# Nanobody variants against PTS family cellobiose porter component IIA

The target was PTS family cellobiose porter component IIA from the Terrabacteria group.

Target sequence, possibly a single domain: MDGLELVAFQIISSVGTARSCYIEAIQEAKNGNFDTAHSLIKEGEENYVTGHHAHAELIQKEANEENIPFSLILMHAEDQLMSAEAFKIIAEEFIEIHQQLQQ

Starting nanobody, numbered sequentially along its chain: EVQLVESGGGLVQPGGSLRLSCAASGFTGDFISEAWYRQAPGKGRELVAGIIEDWFIAVADSVKGRFTISRDNAKNTLYLQMNSLRPEDTAVYYCAARAGIYTSSKTRNSYWGQGTLVTVSS

In silico complex, binder last:
């Protein structure tokens, strides 16, 4: 059985990759590489889902009244999920803006 | 091209020790995370230990107290020190890494080595 530390590791690492993909998508859009930018958004979404699934398993355990101890590293995993969601929105907006600027 | 190359596997008696190394090449930024996985014959690949940006370490309960993950930034090398080895630790061990934020020269989100075999038997 993997401990809560391994779950936090899984969330933080995969969601961090998702955020990196979204930031790179902005850079590709700045260079006019919109197909690459959209591919990076999709790759980011795939990594985000991986982290979200690991998080959902913890939520299910708590709903089943299993003891989920409080920890700062799990709170950090939560803030990384929220950060990645925000960066996706920002990246999509910047892709749209740069497409309009190229027109 | 980013490459991860594991080494240090071999045959060892129960109670023995091995140190696995994972040398990274072709990558000039920082990884967001690095980890060791293992896959025993006929089983799925499982996470053994992971490290996030040299500050957070997680170790599977099955090896806690016996295995230690560490990183040498100067050599760009990840280590797994395995002590008090048991027959159930027999597996192919894989190094994995995920790219960090702002590593503009790389577009892949994860990388895997080819694996190194560890056999624990008398």
């Amino acid at each position: 059985m993997d401990g809560l530390e391994l779950v936090a590791f899984q969330i933080i690492s995969s969601v961090g990759t998702a955020r990196s993909c979204y930031i790179e998508a902005i850079q590709e859009a700045k260079n006019g590489n919109f197909d690459t930018a959209h591919s990076l958004i999709k790759e980011g979404e795939e990594n985000y889902v991986t982290g979200h699934h690991a998080h959902a398993e913890l939520i299910q355990k708590e709903a089943n009244e299993e003891n989920i101890p409080f920890s700062l590293i799990l709170m950090h995993a939560e803030d990384q999920l929220m950060s990645a969601e925000a960066f996706k929105i920002i990246a999509e907006e910047f892709i749209e803006i740069h497409q309009q600027l190229q027109q | 091209e980013v490459q991860l190359v594991e080494s240090g596997g071999g045959l060892v008696q129960p109670g023995g020790s091995l140190r696995l190394s994972c040398a990274a090449s072709g990558f000039t930024g920082d990884f967001i995370s690095e980890a060791w996985y293992r896959q025993a014959p006929g089983k799925g690949r499982e996470l053994v230990a992971g490290i996030i940006e040299d500050w957070f370490i997680a170790v599977a309960d099955s090896v806690k107290g016996r295995f230690t993950i560490s990183r040498d930034n100067a050599k760009n090398t990840l280590y797994l020190q395995m002590n008090s080895l048991r027959p159930e630790d027999t597996a192919v061990y894989y190094c994995a890494a995920r790219a960090g934020i702002y590593t503009s020269s790389k577009t892949r989100n994860s990388y895997w080595g080819q694996g190194t075999l560890v056999t624990v038997s008398s």

The structures and binding effects described here were all computed rather than measured, so read them as predictions.

## The surface facing target E5, L6 and F9

The first candidate, A58G in CDR2, was predicted to bind more weakly than the template (the best design so far, here the starting nanobody). Binder A58 had packed against target E5 and L6, whereas the glycine variant could not be placed reliably. Losing the methyl group may have cost a small, snug contact.

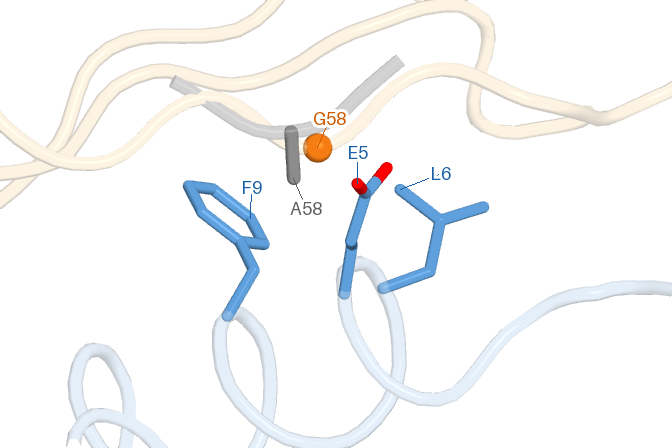
Binder A58G beside target E5, L6 and F9, with the old side chain in gray, the new one in orange and target residues in blue. Dashes in these pictures mark polar contacts in a single prediction; a bond that most other predictions lack is treated as absent in the text.

For A35Y in CDR1, the predicted binding verdict was unfavorable. Binder A35 had rested against target F9, and the tyrosine variant had no dependable bound arrangement. A space that suited a methyl group probably could not hold an aromatic ring.

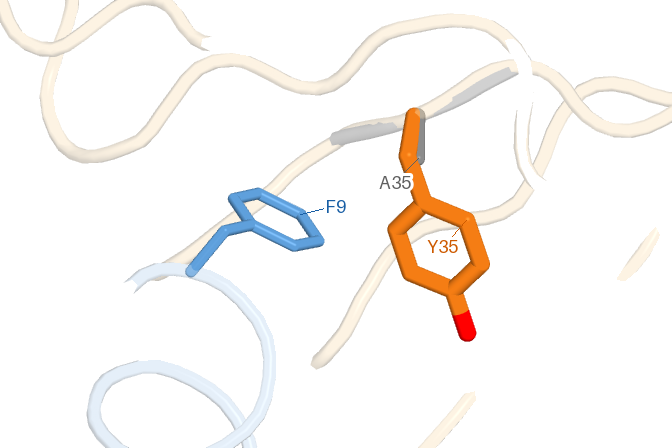
Binder A35Y near target F9, with the variant laid onto the earlier design's pose.

With G50L in the binder's CDR2, predicted binding worsened. G50 had only grazed target F9, and the leucine variant's placement was uncertain. A glycine with little contact can still matter, perhaps here by leaving room for the target's ring.

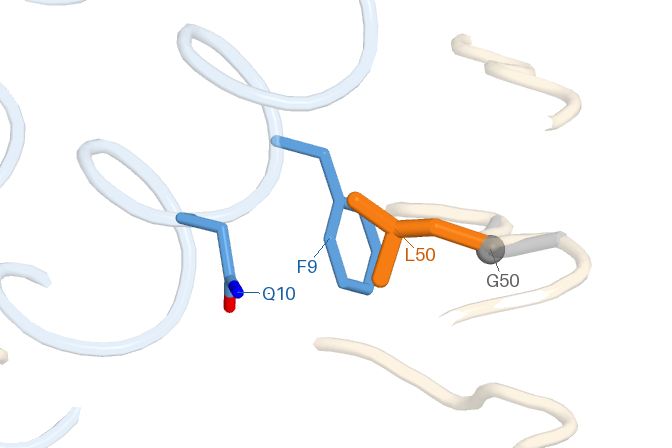
Binder G50L near target F9 and Q10, with the variant laid onto the earlier design's pose.

## CDR3 and the helix around target S20

Against the target, the I101R variant was predicted to perform better than the template, and replaced it. Binder I101 had packed against target R19 and S20; arginine instead made a backbone hydrogen bond to S20. Elsewhere, target S13 gained hydrogen bonds from binder S33 and R98 and contact with binder I52. The benefit may therefore have included better seating along this polar helix face.

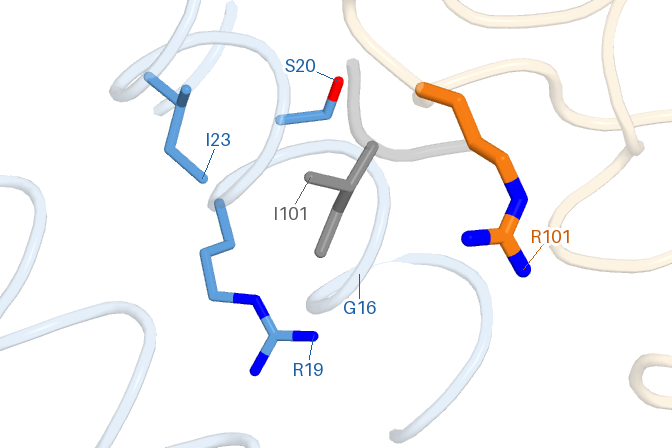
Binder I101R with target G16, R19, S20 and I23.

Compared with that template, G100Y was predicted to bind far more strongly, and was carried forward. Both glycine and tyrosine only brushed target S20. Binder R101 gained packing against S20, while binder I52 lost its contact with target S13. These small shifts did not explain so large a gain, although replacing a flexible glycine might have steadied the loop.

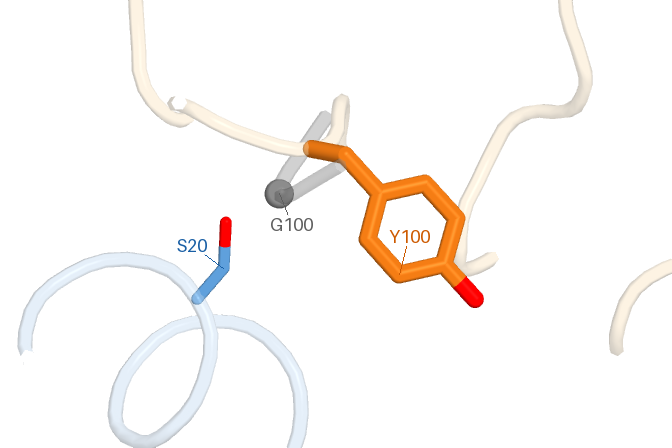
Binder G100Y beside target S20.

For N109R, the computed verdict was strongly unfavorable. Binder N109 had packed against target T17. Arginine left that contact, lay against target C21 and E43, and formed salt bridges with target E24 and E43. Binder R101 also gained a bridge to E24 but lost its packing on target S20. The two arginines may have competed for one acidic patch, a reminder that new salt bridges need not bring a net gain.

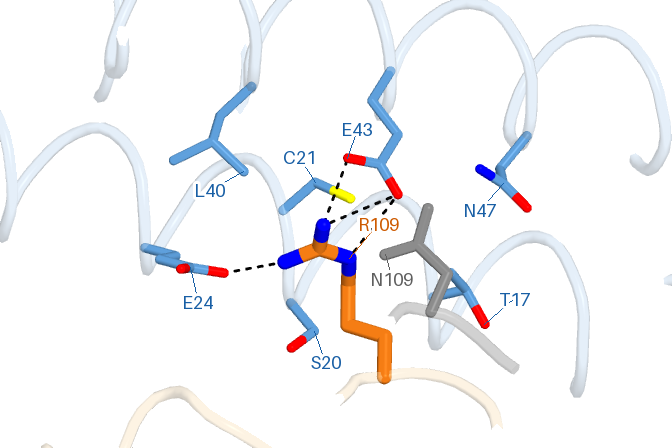
Binder N109R with target residues including T17, C21, E24 and E43.

## The CDR2 and CDR1 edges

With I57A in the binder's CDR2, predicted binding improved, and the change joined I101R and G100Y in the template. Either side chain made only glancing contact with target E5. Binder W55 lost contact with target I73, and binder K64 lost its salt bridge to E5, so the contacts did not account for the improvement.

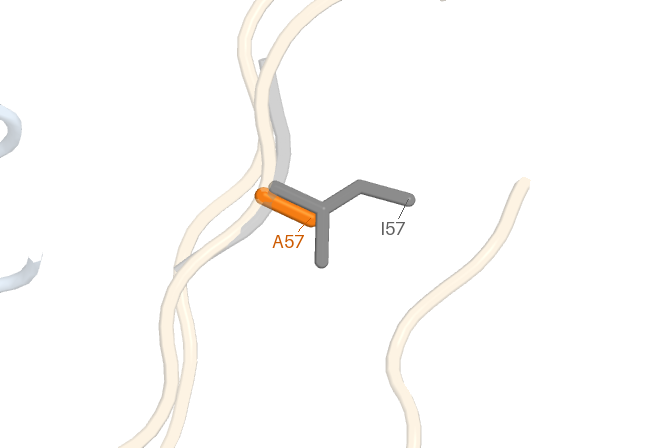
Binder I57A, with no target residue close enough to be drawn.

The CDR1 variant I32T performed worse than the template in the predictions. Binder I32 had covered target G16, whereas threonine found no lasting partner. Binder Y100 gained packing on target G16 and S20, but binder R101 lost its packing on S20, and binder S33 its hydrogen bond to target S13. Glycine leaves a shallow hollow on a helix, which the larger, nonpolar isoleucine probably filled better.

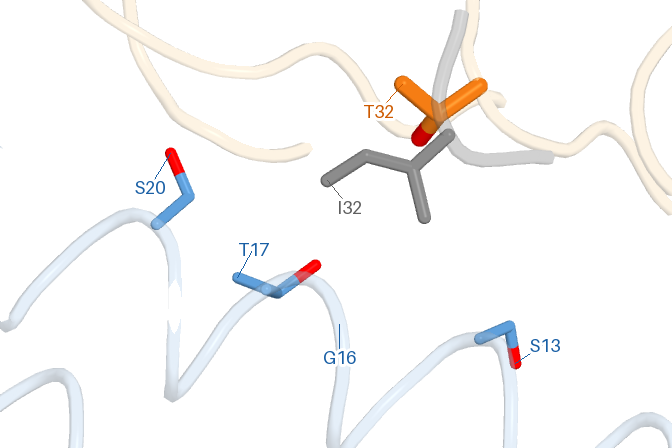
Binder I32T with target S13, G16, T17 and S20.

## The acidic patches at target E43 and E5

R101Y in CDR3 gave weaker predicted binding than the template. In this template, binder R101 packed against target S20, E24 and L40, kept its backbone hydrogen bond to S20, and formed a salt bridge with target E43. Tyrosine preserved the backbone bond and similar packing, but offered E43 only an uncharged hydrogen bond. Neighboring binder Y102 also lost its contacts with target S20, I23 and E24. The missing positive charge was a plausible cause.

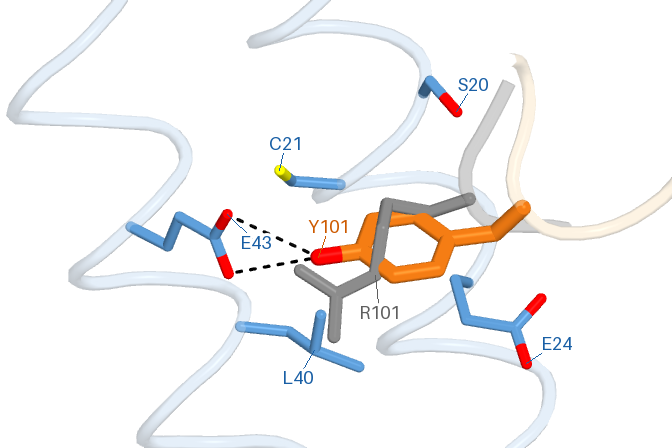
Binder R101Y with target S20, C21, E24, L40 and E43.

Turning to R101F, the predicted verdict was unfavorable. Phenylalanine kept the backbone bond and lay against target C21, E24, L40 and E43, while binder Y102 lost contact with target S20 and I23. A nonpolar ring could cover this patch, but apparently could not make up for arginine's pairing with a carboxylate.

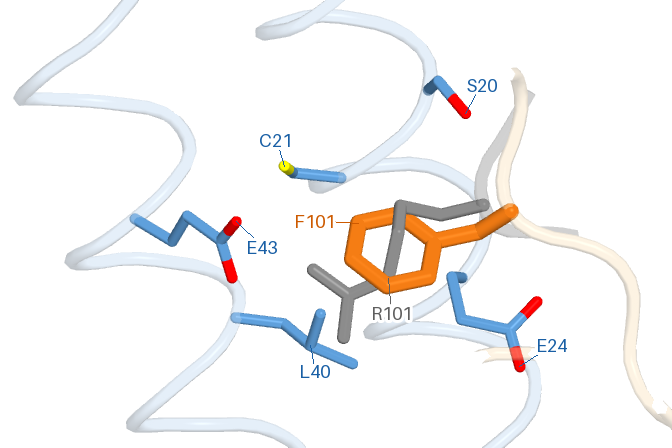
Binder R101F with target S20, C21, E24, L40 and E43.

With A58E in the binder's CDR2, modeled binding worsened sharply. Alanine had contacted target E5 and L6, but glutamate kept only E5, bringing like charges together. In CDR3, binder R98, R101 and Y102 also lost some packing. Repulsion and extra bulk at this site may have disturbed the fit across the interface.

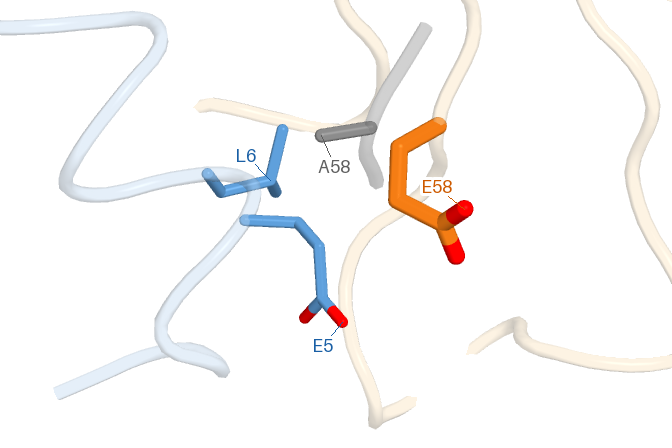
Binder A58E beside target E5 and L6.

A58G, now made on the updated template, was predicted to perform worse than that template. Glycine barely reached target E5 and L6, where alanine had packed, and a regained contact between binder W55 and target I73 did not compensate. Together, the candidates at position 58 suggested a site sized for a methyl group.

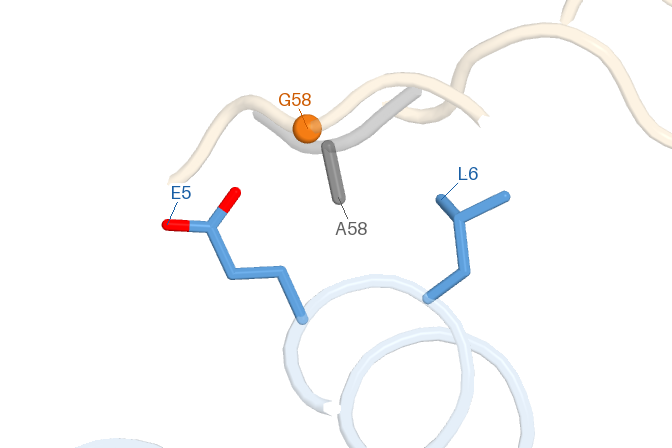
Binder A58G beside target E5 and L6.

Set against the template, R101Q in CDR3 was predicted to be weaker. Glutamine kept the backbone bond and packed against target S20, C21, E24 and L40, but made no salt bridge to target E43. Binder T103 gained hydrogen bonds to E24, while binder Y102 lost its packing. A flexible polar residue thus fell short just as the rings had, strengthening the inference that charge mattered.

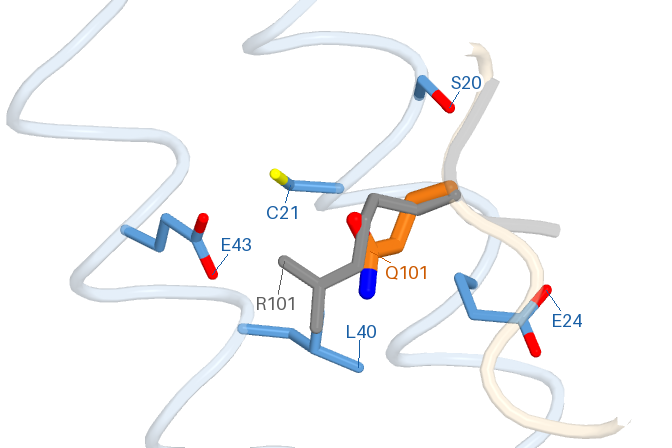
Binder R101Q with target S20, C21, E24, L40 and E43.

## The center, around target S13 and F9

For R98N in CDR3, the computed binding verdict was unfavorable. Binder R98 had stretched across target S13 and S14 and hydrogen-bonded to target T17 and N47. Asparagine managed only a hydrogen bond to S13. It was probably too short to connect these separated polar groups.

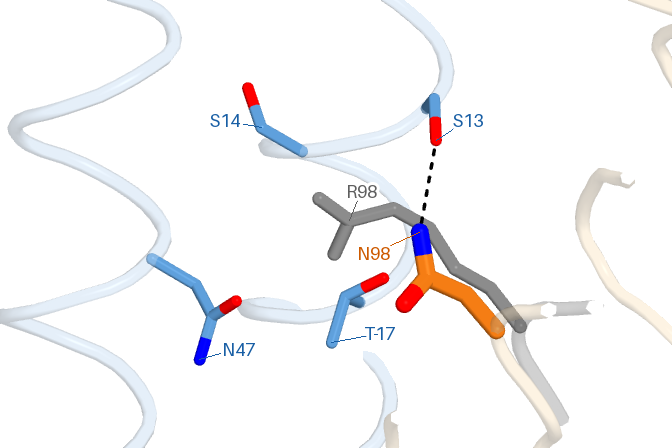
Binder R98N with target S13, S14, T17 and N47.

With G50S in the binder's CDR2, predicted binding worsened greatly. G50 had lightly touched target L6 and F9, and the serine variant could not be positioned with confidence. Since leucine had also fared poorly, the site may need glycine's lack of a side chain or its backbone freedom. Size alone did not explain the severity with serine.

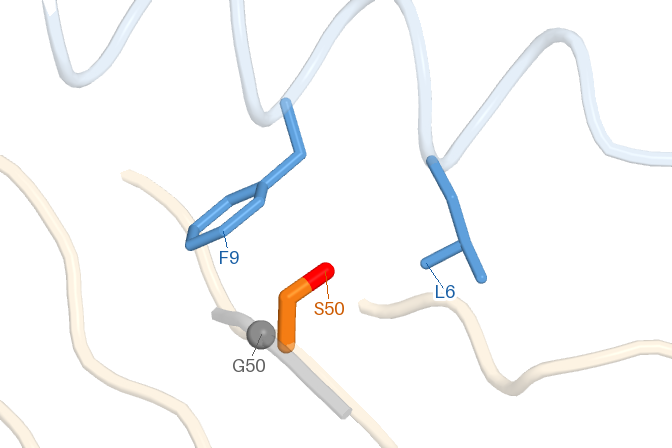
Binder G50S near target L6 and F9.

## The CDR3 rim near target E24 and T17

Against the target, the Y102R variant was predicted to perform on par with the template, which stayed unchanged. Binder Y102 had packed against target S20, I23 and E24, whereas arginine only skimmed E24. New hydrogen bonds from binder T103 to target E24 and E28 may have offset the loss. This tolerance also suggested that lost Y102 packing was not the whole explanation for the results at position 101.

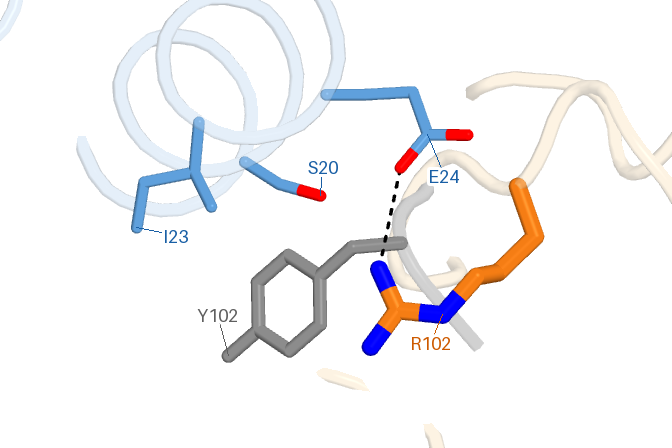
Binder Y102R with target S20, I23 and E24.

N109W gave weaker predicted binding than the template. Tryptophan kept asparagine's contact with target T17, added packing on target E43 and N47, and hydrogen-bonded to E43. However, binder I52 lost contact with target I12, and binder Y102 with target E24. Like arginine at this position, the large side chain reached into the patch beside binder R101 and may have unsettled the surrounding fit.

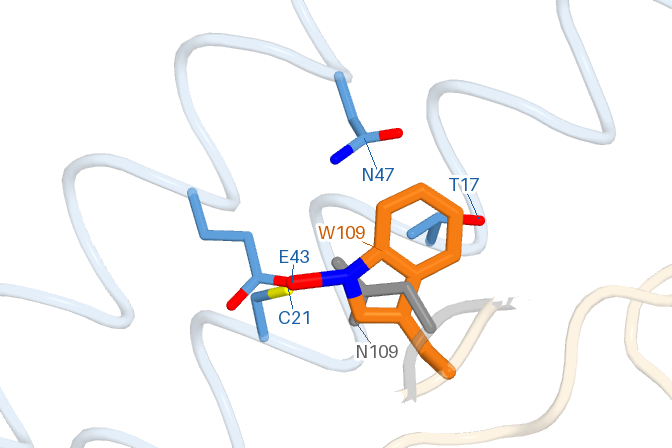
Binder N109W with target T17, C21, E43 and N47.

## The whole interface

The best design carried I57A, G100Y and R101 from the I101R change. It was predicted to bind far better than the starting nanobody, and its interface was modeled with confidence.

Final sequence: EVQLVESGGGLVQPGGSLRLSCAASGFTGDFISEAWYRQAPGKGRELVAGIIEDWFAAVADSVKGRFTISRDNAKNTLYLQMNSLRPEDTAVYYCAARAYRYTSSKTRNSYWGQGTLVTVSS

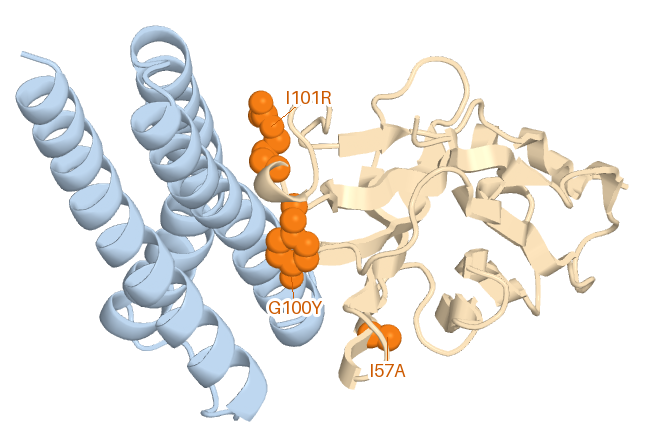
The final complex, with the target in pale blue, the binder in pale orange and the side chains that differ from the start as orange spheres.

Around target E5, L6 and F9, the predictions favored small binder residues, A35, G50 and A58, among the larger hydrophobic L47, I52 and F56, which were never varied. Farther along the helix, they favored nonpolar binder I32 over target G16 and two long arginines: R98 for hydrogen bonds to target T17 and N47, and R101 for a salt bridge to target E43. They also preferred tyrosine to glycine at binder position 100 and alanine to isoleucine at 57, for reasons the contacts left open, while position 102 accepted tyrosine or arginine.

On the binder, the predictions argued against added bulk at 35, 50 or 109, glycine or glutamate at 58, shorter side chains at 32 or 98, and uncharged residues at 101, even when such a change brought new contacts.